Target, a bacterial DUF2384 domain-containing protein: MKKRDFKEALFQLLDISIEDMTFCEKMVFVEKLMIEYQRTNEDKRDTSMKGKKWTDEELKIILSDASSESNCLKYAKLFKRGYGSIEQIYRWSTTPITIMSDERKEDSFIIQIKKVSRELGLRG

Starting design, a 64-residue minibinder: SSRVERLVELVILYVRYTLPDDPERAARVVREAEAIARDFEASGGTPEAERRAHERLLRLIHST

Folding the sequences together gives this model.
């Protein structure tokens, strides 16, 4: 299929009414579907850095941006990691140390995230 | 390489990924990132200068 033919077919599908959604609601729904499709197809992209340590500089880029599904996908693709890895970075950054188990308080990755968060002036 | 140099490399990667259709803007961001690194080296590389360089680089890629 040519790029032009695919675009035409997709736009025809987008023109179809979805339940009682407004145009704006449909666009939000479609955006979420595109994120979901990519999350469920991680085997089709480069994830070669999964399981490797993070640098402070990579964490600075991630943590200096908003925690959102879109950013979880963006940084997973940029850094060749899983979507869940970025989601976890955001979750640990915002989870207060005082409610973590003793095991998690001593986890080197969580310690690294909290160090970077403090350097950025984030709550932690 | 220094922590500032490593962050500049990530900024270059970031703009190539996020601005594939605006090569002139990407080039301007890269030049500004390199200028920030030069300012850092000229400062003698103190911890305060490093922190300021990091803040400038992060602001550069997250500004809208």
């Amino acid at each position: 299929m040519k790029k032009r033919d695919f675009k035409e077919a997709l736009f025809q599908l987008l023109d179809i009414s979805i339940e009682d959604m407004t145009f704006c609601e449909k666009m939000v729904f479609v955006e979420k579907l595109m994120i979901e499709y990519q999350r469920t197809n991680e085997d089709k992209r480069d994830t070669s850095m999964k399981g490797k340590k993070w640098t402070d500089e990579e964490l600075k880029i991630i943590l200096s941006d908003a925690s959102s599904e879109s950013n979880c996908l963006k940084y997973a693709k940029l850094f060749k990691r899983g979507y869940g890895s970025i989601e976890q970075i955001y979750r640990w950054s915002t989870t207060p140390i005082t409610i973590m188990s003793d095991e998690r308080k001593e986890d080197s990755f969580i310690i690294q995230i909290k160090k970077v968060s403090r350097e950025l002036g984030l709550r932690g | 390489s220094s922590r500032v140099e490593r962050l500049v490399e990530l900024v270059i990667l970031y703009v190539r990924y996020t601005l594939p259709d605006d090569p002139e803007r990407a080039a301007r961001v890269v030049r500004e990132a390199e200028a920030i690194a030069r300012d850092f080296e000229a400062s003698g590389g103190t911890p305060e200068a490093e922190r300021r360089a990091h803040e400038r680089l992060l602001r550069l890629i997250h500004s809208t």

The site comprised a hydrophobic patch on the target's helices (I61, Y75, L78 and F79) and a polar rim that included E57, S64, D65 and the lysines K60, K74, K77 and K80. The binder faced it with helices 1 and 3. All structures were predicted, and every effect came from comparing computed interfaces rather than from measurement. Each variant was compared with its parent, the best design at that point.

## Variant 1: Y17F and H62D

Binder Y17 hydrogen-bonded to target K77 and lay against L78, while binder H62 hydrogen-bonded to the target's S64 and I61 backbone and touched D65. The predicted effect was strongly negative. No reliable pose emerged, but an aspartate at 62 may have been repelled by target D65.

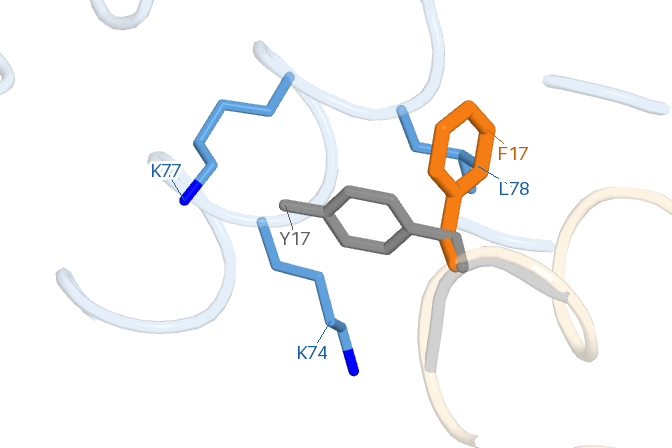
Y17F on the parent's pose near target K74, K77 and L78, with the old side chain gray, the new one orange and target residues blue. In every panel, a dashed line is a polar contact in that particular model; the text follows the consensus of the predictions, so the two can differ.

## Variant 2: H54D and L58T

Binder H54 hydrogen-bonded to target K60, and binder L58 rested on target K60 and I61. The modelled interaction became much weaker, and the binder could not be placed with confidence. A small, polar threonine may have covered target I61 poorly, although the swaps were not separated.

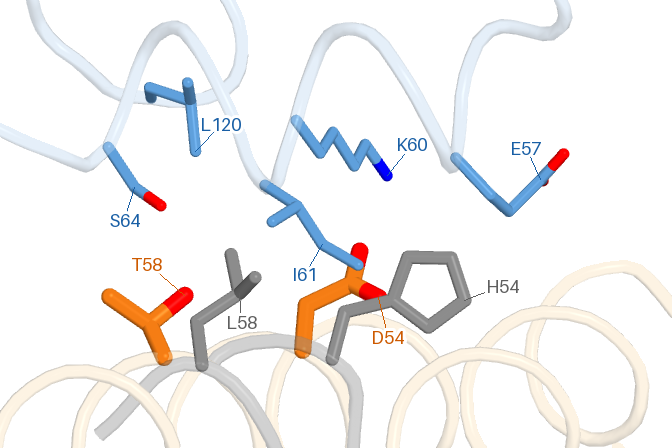
L58T and H54D on the parent's pose, with target E57, K60, I61 and S64.

## Variant 3: L7K and L13V

Binder L7 touched target E57 and I61, and binder L13 touched target L78. Replacing both had a large negative predicted effect and left the pose uncertain. A charge beside the hydrophobic patch and a shorter side chain at 13 could each have cost nonpolar contact.

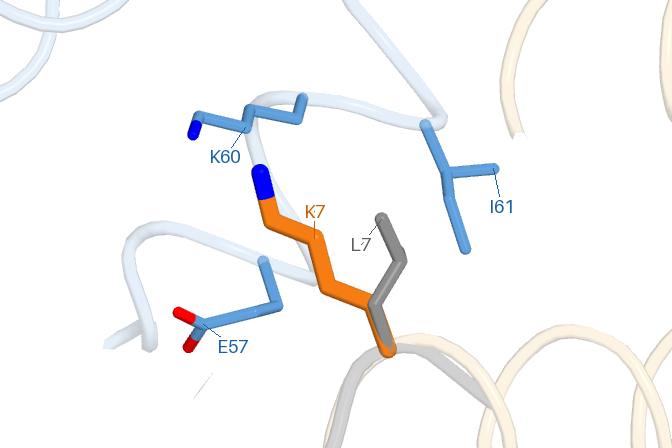
L7K on the parent's pose, with target E57, K60 and I61.

## Variant 4: Y14I and H62Y

Binder Y14 met target I61 and Y75 and hydrogen-bonded to K74; binder H62 bonded to the target's S64 and I61 backbone. The modelled interaction was far weaker, with no dependable pose. Losing the ring at 14, or enlarging the one at 62, may have spoiled the fit.

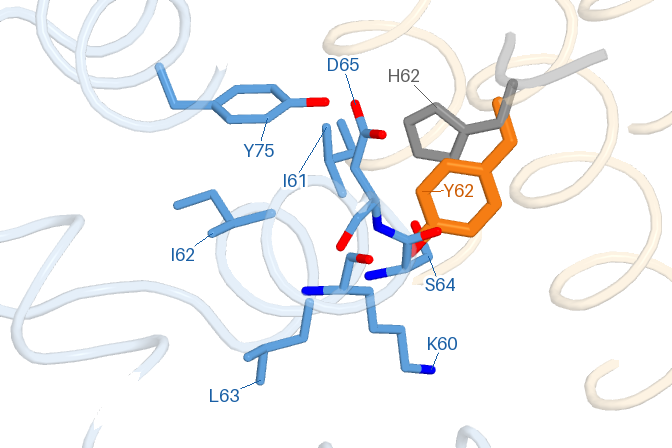
H62Y on the parent's pose, with target I61, S64, D65 and Y75.

## Variant 5: R3S and H54Q

Binder R3 formed salt bridges with target D56, E57 and E119 but sat near target K60, the hydrogen-bond partner of binder H54. The predicted effect was positive, and both swaps were carried forward. S3 hydrogen-bonded to target E57, Q54 kept the bond to target K60, and binder H62 gained packing against target I61. Relief of repulsion from K60 may have outweighed the salt bridges, which often contribute little when exposed to water.

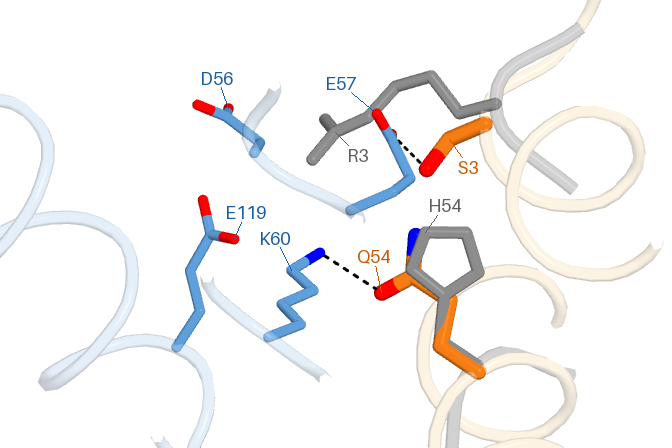
R3S and H54Q, with target D56, E57, K60 and E119.

## Variant 6: S3T and Y17K

In the new parent, S3 hydrogen-bonded to target E57, and Y17 engaged target K77 and L78. These swaps weakened the modelled interaction greatly. T3 kept its bond and binder H62 gained one to target D65, but K17 retained only the contact with target L78. A likely cost was the added positive charge near target K74 and K77.

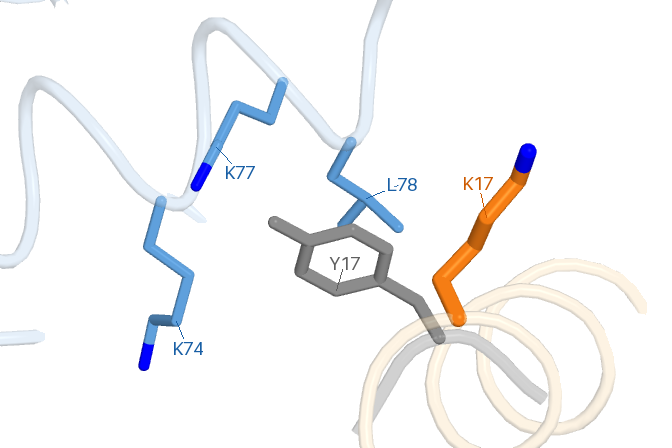
Y17K, with target K74, K77 and L78.

## Variant 7: S3Y and Y14D

Binder S3 bonded to target E57, while Y14 in this parent bonded to target K74 and lay on Y75 and L78. The predicted effect was sharply negative, and no credible pose was found. Aspartate probably suited the hydrophobic patch poorly, though added bulk at 3 could also have mattered.

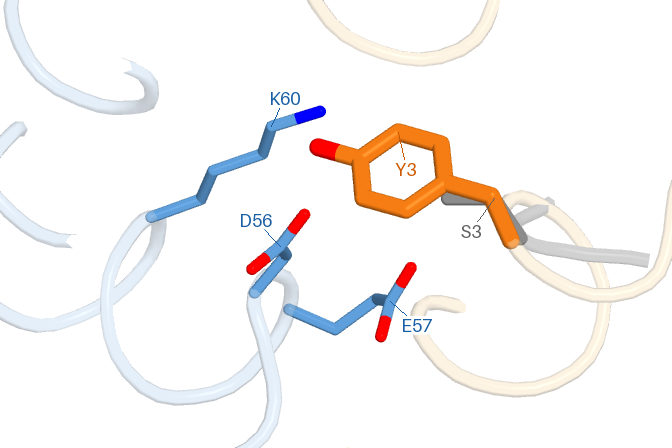
S3Y on the parent's pose, with target D56, E57 and K60.

## Variant 8: R6Y and Y14Q

Binder R6 formed a salt bridge with target E57, and binder Y14 covered target Y75 and L78. A much weaker modelled interaction followed. The pose was unresolved, so loss of the charge pair and loss of aromatic packing both remained possible causes.

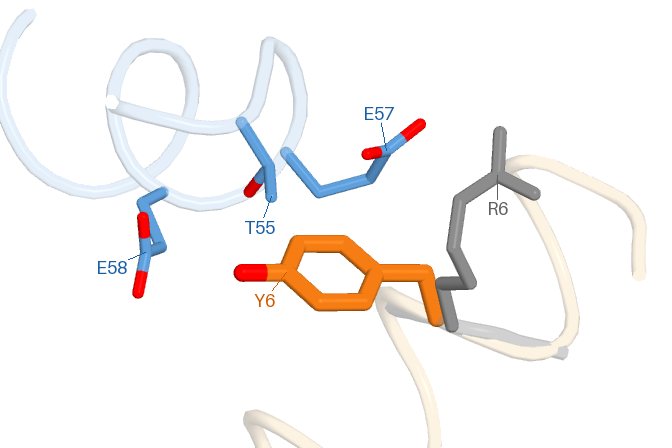
R6Y on the parent's pose, with target T55, E57 and E58.

## Variant 9: S3R and Y14H

Arginine returned in place of binder S3, which bonded to target E57, and histidine replaced the tyrosine over target Y75 and L78. The predicted effect was heavily negative, without a trustworthy pose. R3 may have restored repulsion from target K60, and histidine offered a smaller, more polar ring.

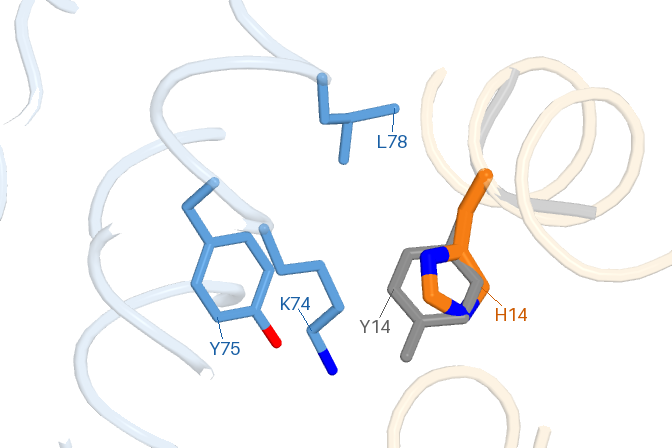
Y14H on the parent's pose, with target K74, Y75 and L78.

## Variant 10: Y14F and Y17E

Binder Y14 and Y17 hydrogen-bonded to target K74 and K77, respectively, and both touched target L78. The modelled interaction got stronger, and this variant became the parent. F14 and E17 both stayed against target L78, and neither kept its hydrogen bond, so those bonds appeared dispensable. Phenylalanine preserved the ring, and glutamate may have complemented the nearby target lysines, although no salt bridge was seen.

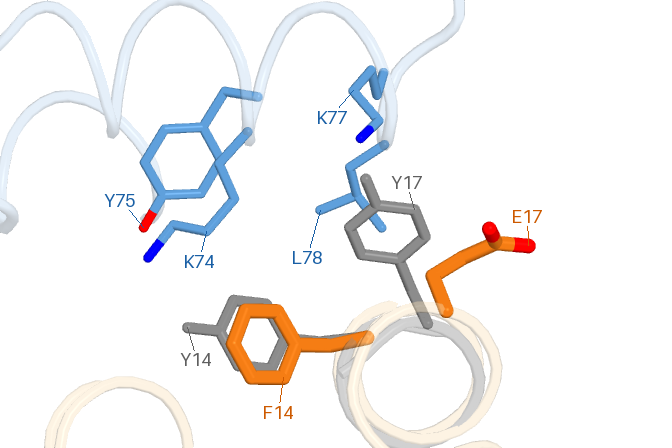
Y17E and Y14F, with target K74, Y75, K77 and L78.

## Variant 11: L13Q and A49E

Binder L13 leaned on target L78, whereas A49 in helix 3 had no persistent target contact. The predicted effect was negative. Q13 hydrogen-bonded to the backbone of target L78, and E49 found no partner. Binder F14 gained contact with target K74, while binder H62 lost its packing against target I61. The new contacts may not have repaid the lost ones.

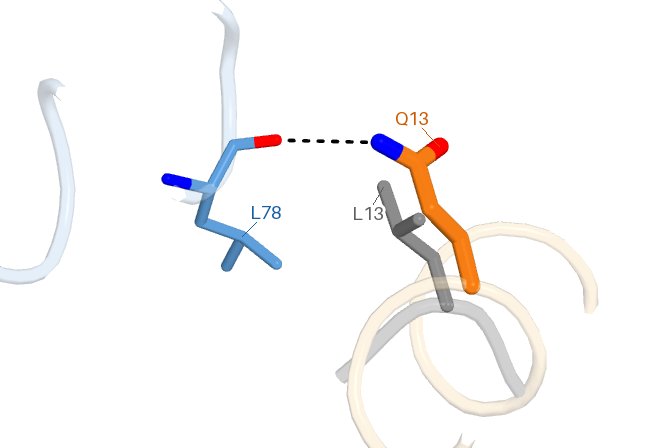
L13Q, with target L78.

## Variant 12: L13Q and T64L

The same swap of binder L13, beside target L78, was paired with one at the terminal T64, which had no lasting target contact. The modelled interaction became much stronger, and both swaps were kept. The binder shifted: Q13 hydrogen-bonded to target K80, and binder L10 settled against target F79 and K80. Binder S3 and R6 let go of target E57, leaving R6 near the like-charged K80. L64 only grazed target K74, so the gain probably arose from the altered pose more than from direct contact by this leucine.

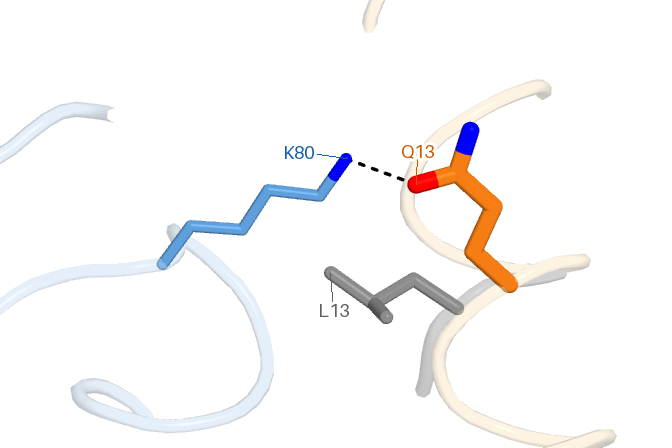
L13Q and target K80, with the old binder laid onto the new pose.

## Variant 13: L10I and F14Y

Binder L10 now rested on target F79 and K80, and binder F14 on target K77 and L78. The pair of swaps had a negative predicted effect. Y14 kept the ring's contacts, but I10 touched target L78 instead. The β-branched isoleucine may have been the wrong shape to reach F79 and K80.

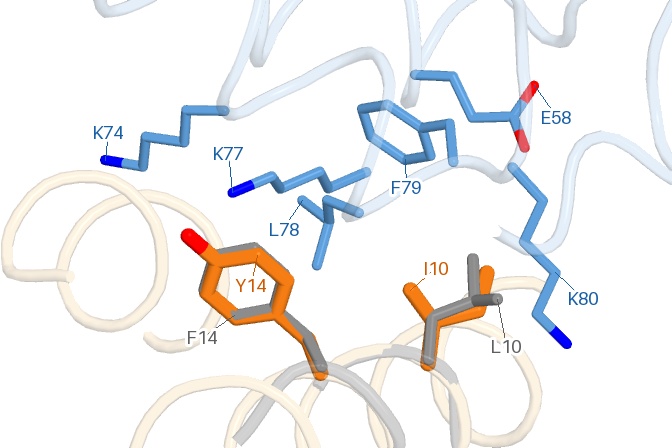
F14Y and L10I, with target K77, L78, F79 and K80.

## Variant 14: L7F and Q54A

Binder L7 contacted target I61 and F79, and binder Q54 lay against target E57. The modelled interaction weakened substantially. F7 added contacts with target E57 and E58, but A54 lost touch with the target and binder L58 left target K60. The larger ring, the shortened side chain at 54, or both may have loosened helix 3.

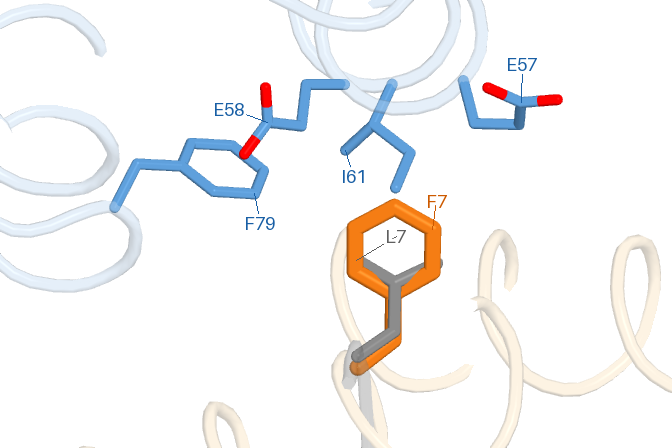
L7F, with target E57, E58, I61 and F79.

## Variant 15: S2T and L64T

Binder S2 had no stable target contact, and binder L64 just brushed target K74. The predicted effect was large and negative. Local contacts were unchanged, yet the pose shifted: binder S3 and R6 returned to target E57, and binder L10 left target F79 and K80. Together with variants 11 and 12, this suggested that L64 favored the parent's pose, though its contacts did not explain how.

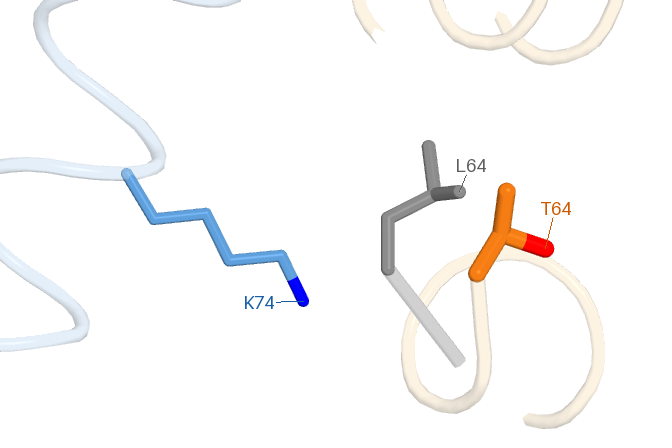
L64T, with target K74.

## Variant 16: F14P and I61E

Binder F14 touched target K77 and L78. Binder I61 sat among target I61, Y75 and L78, with a backbone hydrogen bond to target K74. The modelled interaction was far weaker, and no pose was convincing. Proline could have distorted helix 1, and glutamate would have put a charge on the hydrophobic patch.

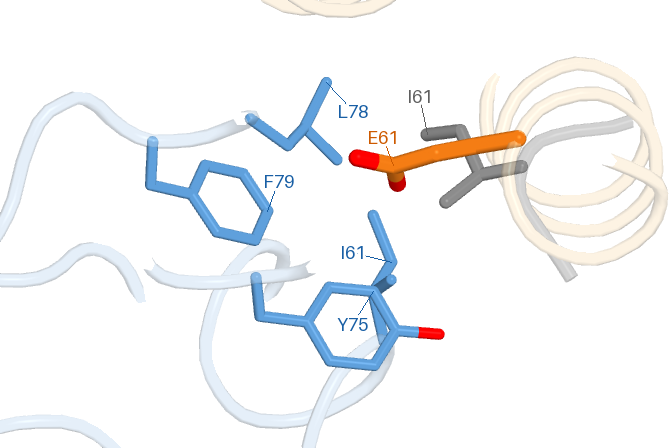
Binder I61E on the parent's pose, with target I61, Y75, L78 and F79.

## Variant 17: D21G and I61Y

Binder D21 lay in a loop without regular target contact, while binder I61 occupied the hydrophobic patch. The predicted effect was strongly negative. Y61 hydrogen-bonded to target K74 and Y75 but lost target L78. The binder moved back toward target E57, and its L10 and Q13 released target K80. Tyrosine was possibly too large for the parent's pose, although glycine may also have loosened the loop.

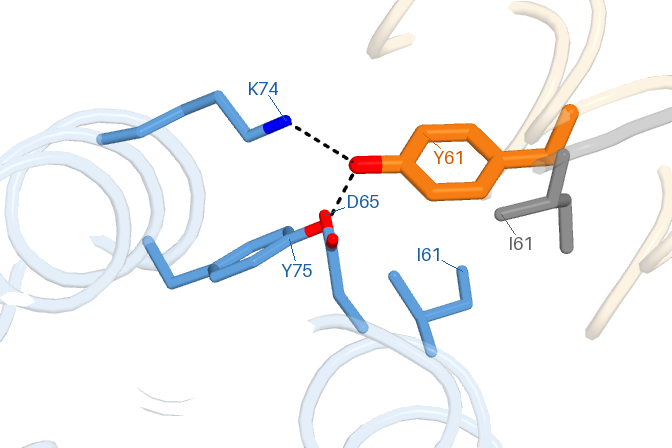
Binder I61Y and target I61, D65, K74 and Y75, with the old binder laid onto the new pose.

## Variant 18: R6K and H62E

Binder R6 lay near target K80, and binder H62 still bonded to the target's S64 and I61 backbone. The swaps made the modelled interaction much weaker. K6 had no consistent contact, and E62 only skimmed target S64, D65 and K74. Binder L10 lost target K80, and binder L58 traded target K60 for S64. The missing hydrogen bonds and an acid beside target D65 were plausible causes, consistent with variant 1.

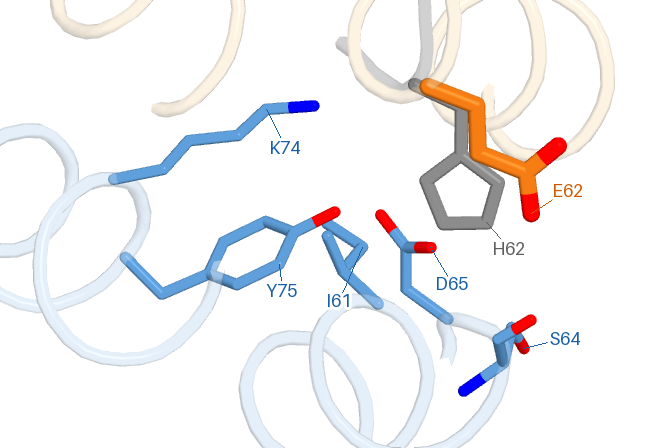
H62E, with target I61, S64, D65, K74 and Y75.

## Variant 19: F14E and I61V

Binder F14 covered target K77 and L78, and binder I61 met target I61, Y75 and L78. A large negative effect was predicted. V61 kept the same partners, but E14 touched only target L78, and binder L58 lost target K60. Removal of the ring at 14 seemed the likelier cause, though valine may also have filled its space less well.

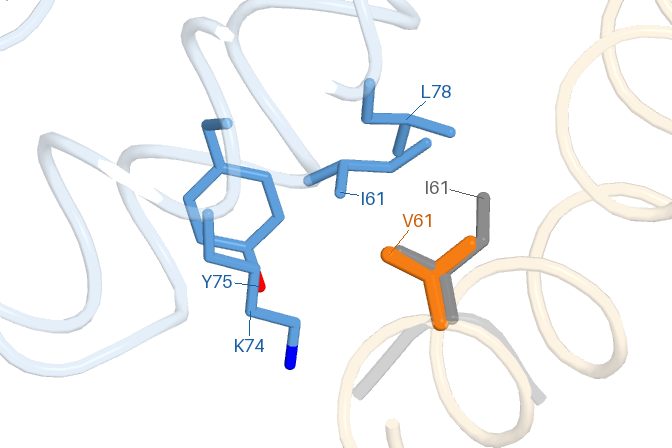
Binder I61V, with target I61, K74, Y75 and L78.

## The best design and what the predictions favor

Variant 12 was the best design, with a confidently modelled interface and a much stronger predicted interaction than the start. It carried R3S, L13Q, Y14F, Y17E, H54Q and T64L.

Its sequence: SSSVERLVELVIQFVRETLPDDPERAARVVREAEAIARDFEASGGTPEAERRAQERLLRLIHSL

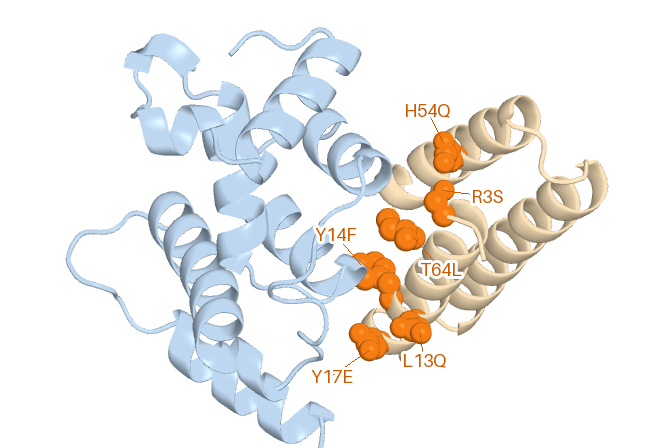
The final complex, with the target pale blue, the binder pale orange and side chains that differ from the start as orange spheres.

Because swaps came in pairs, preferences at single positions are inferences. The predictions favored covering the target's hydrophobic patch with leucines at binder positions 7, 10 and 58, phenylalanine at 14 and isoleucine at 61. At the rim, they favored histidine at 62 for hydrogen bonds to the target's S64 and I61 backbone, glutamine at 54, a small polar residue at 3, and glutamate over lysine at 17. Glutamine at 13 reached target K80 and was favored when accompanied by leucine at 64.

The predictions argued against charges at binder positions 7, 14 and 61, acids at 62 beside target D65, and positive charges at 3 or 17 near the target's lysines. They also disfavored losing the six-membered ring at 14 or placing bulky aromatics at 7 or 61, even where those aromatics made new contacts.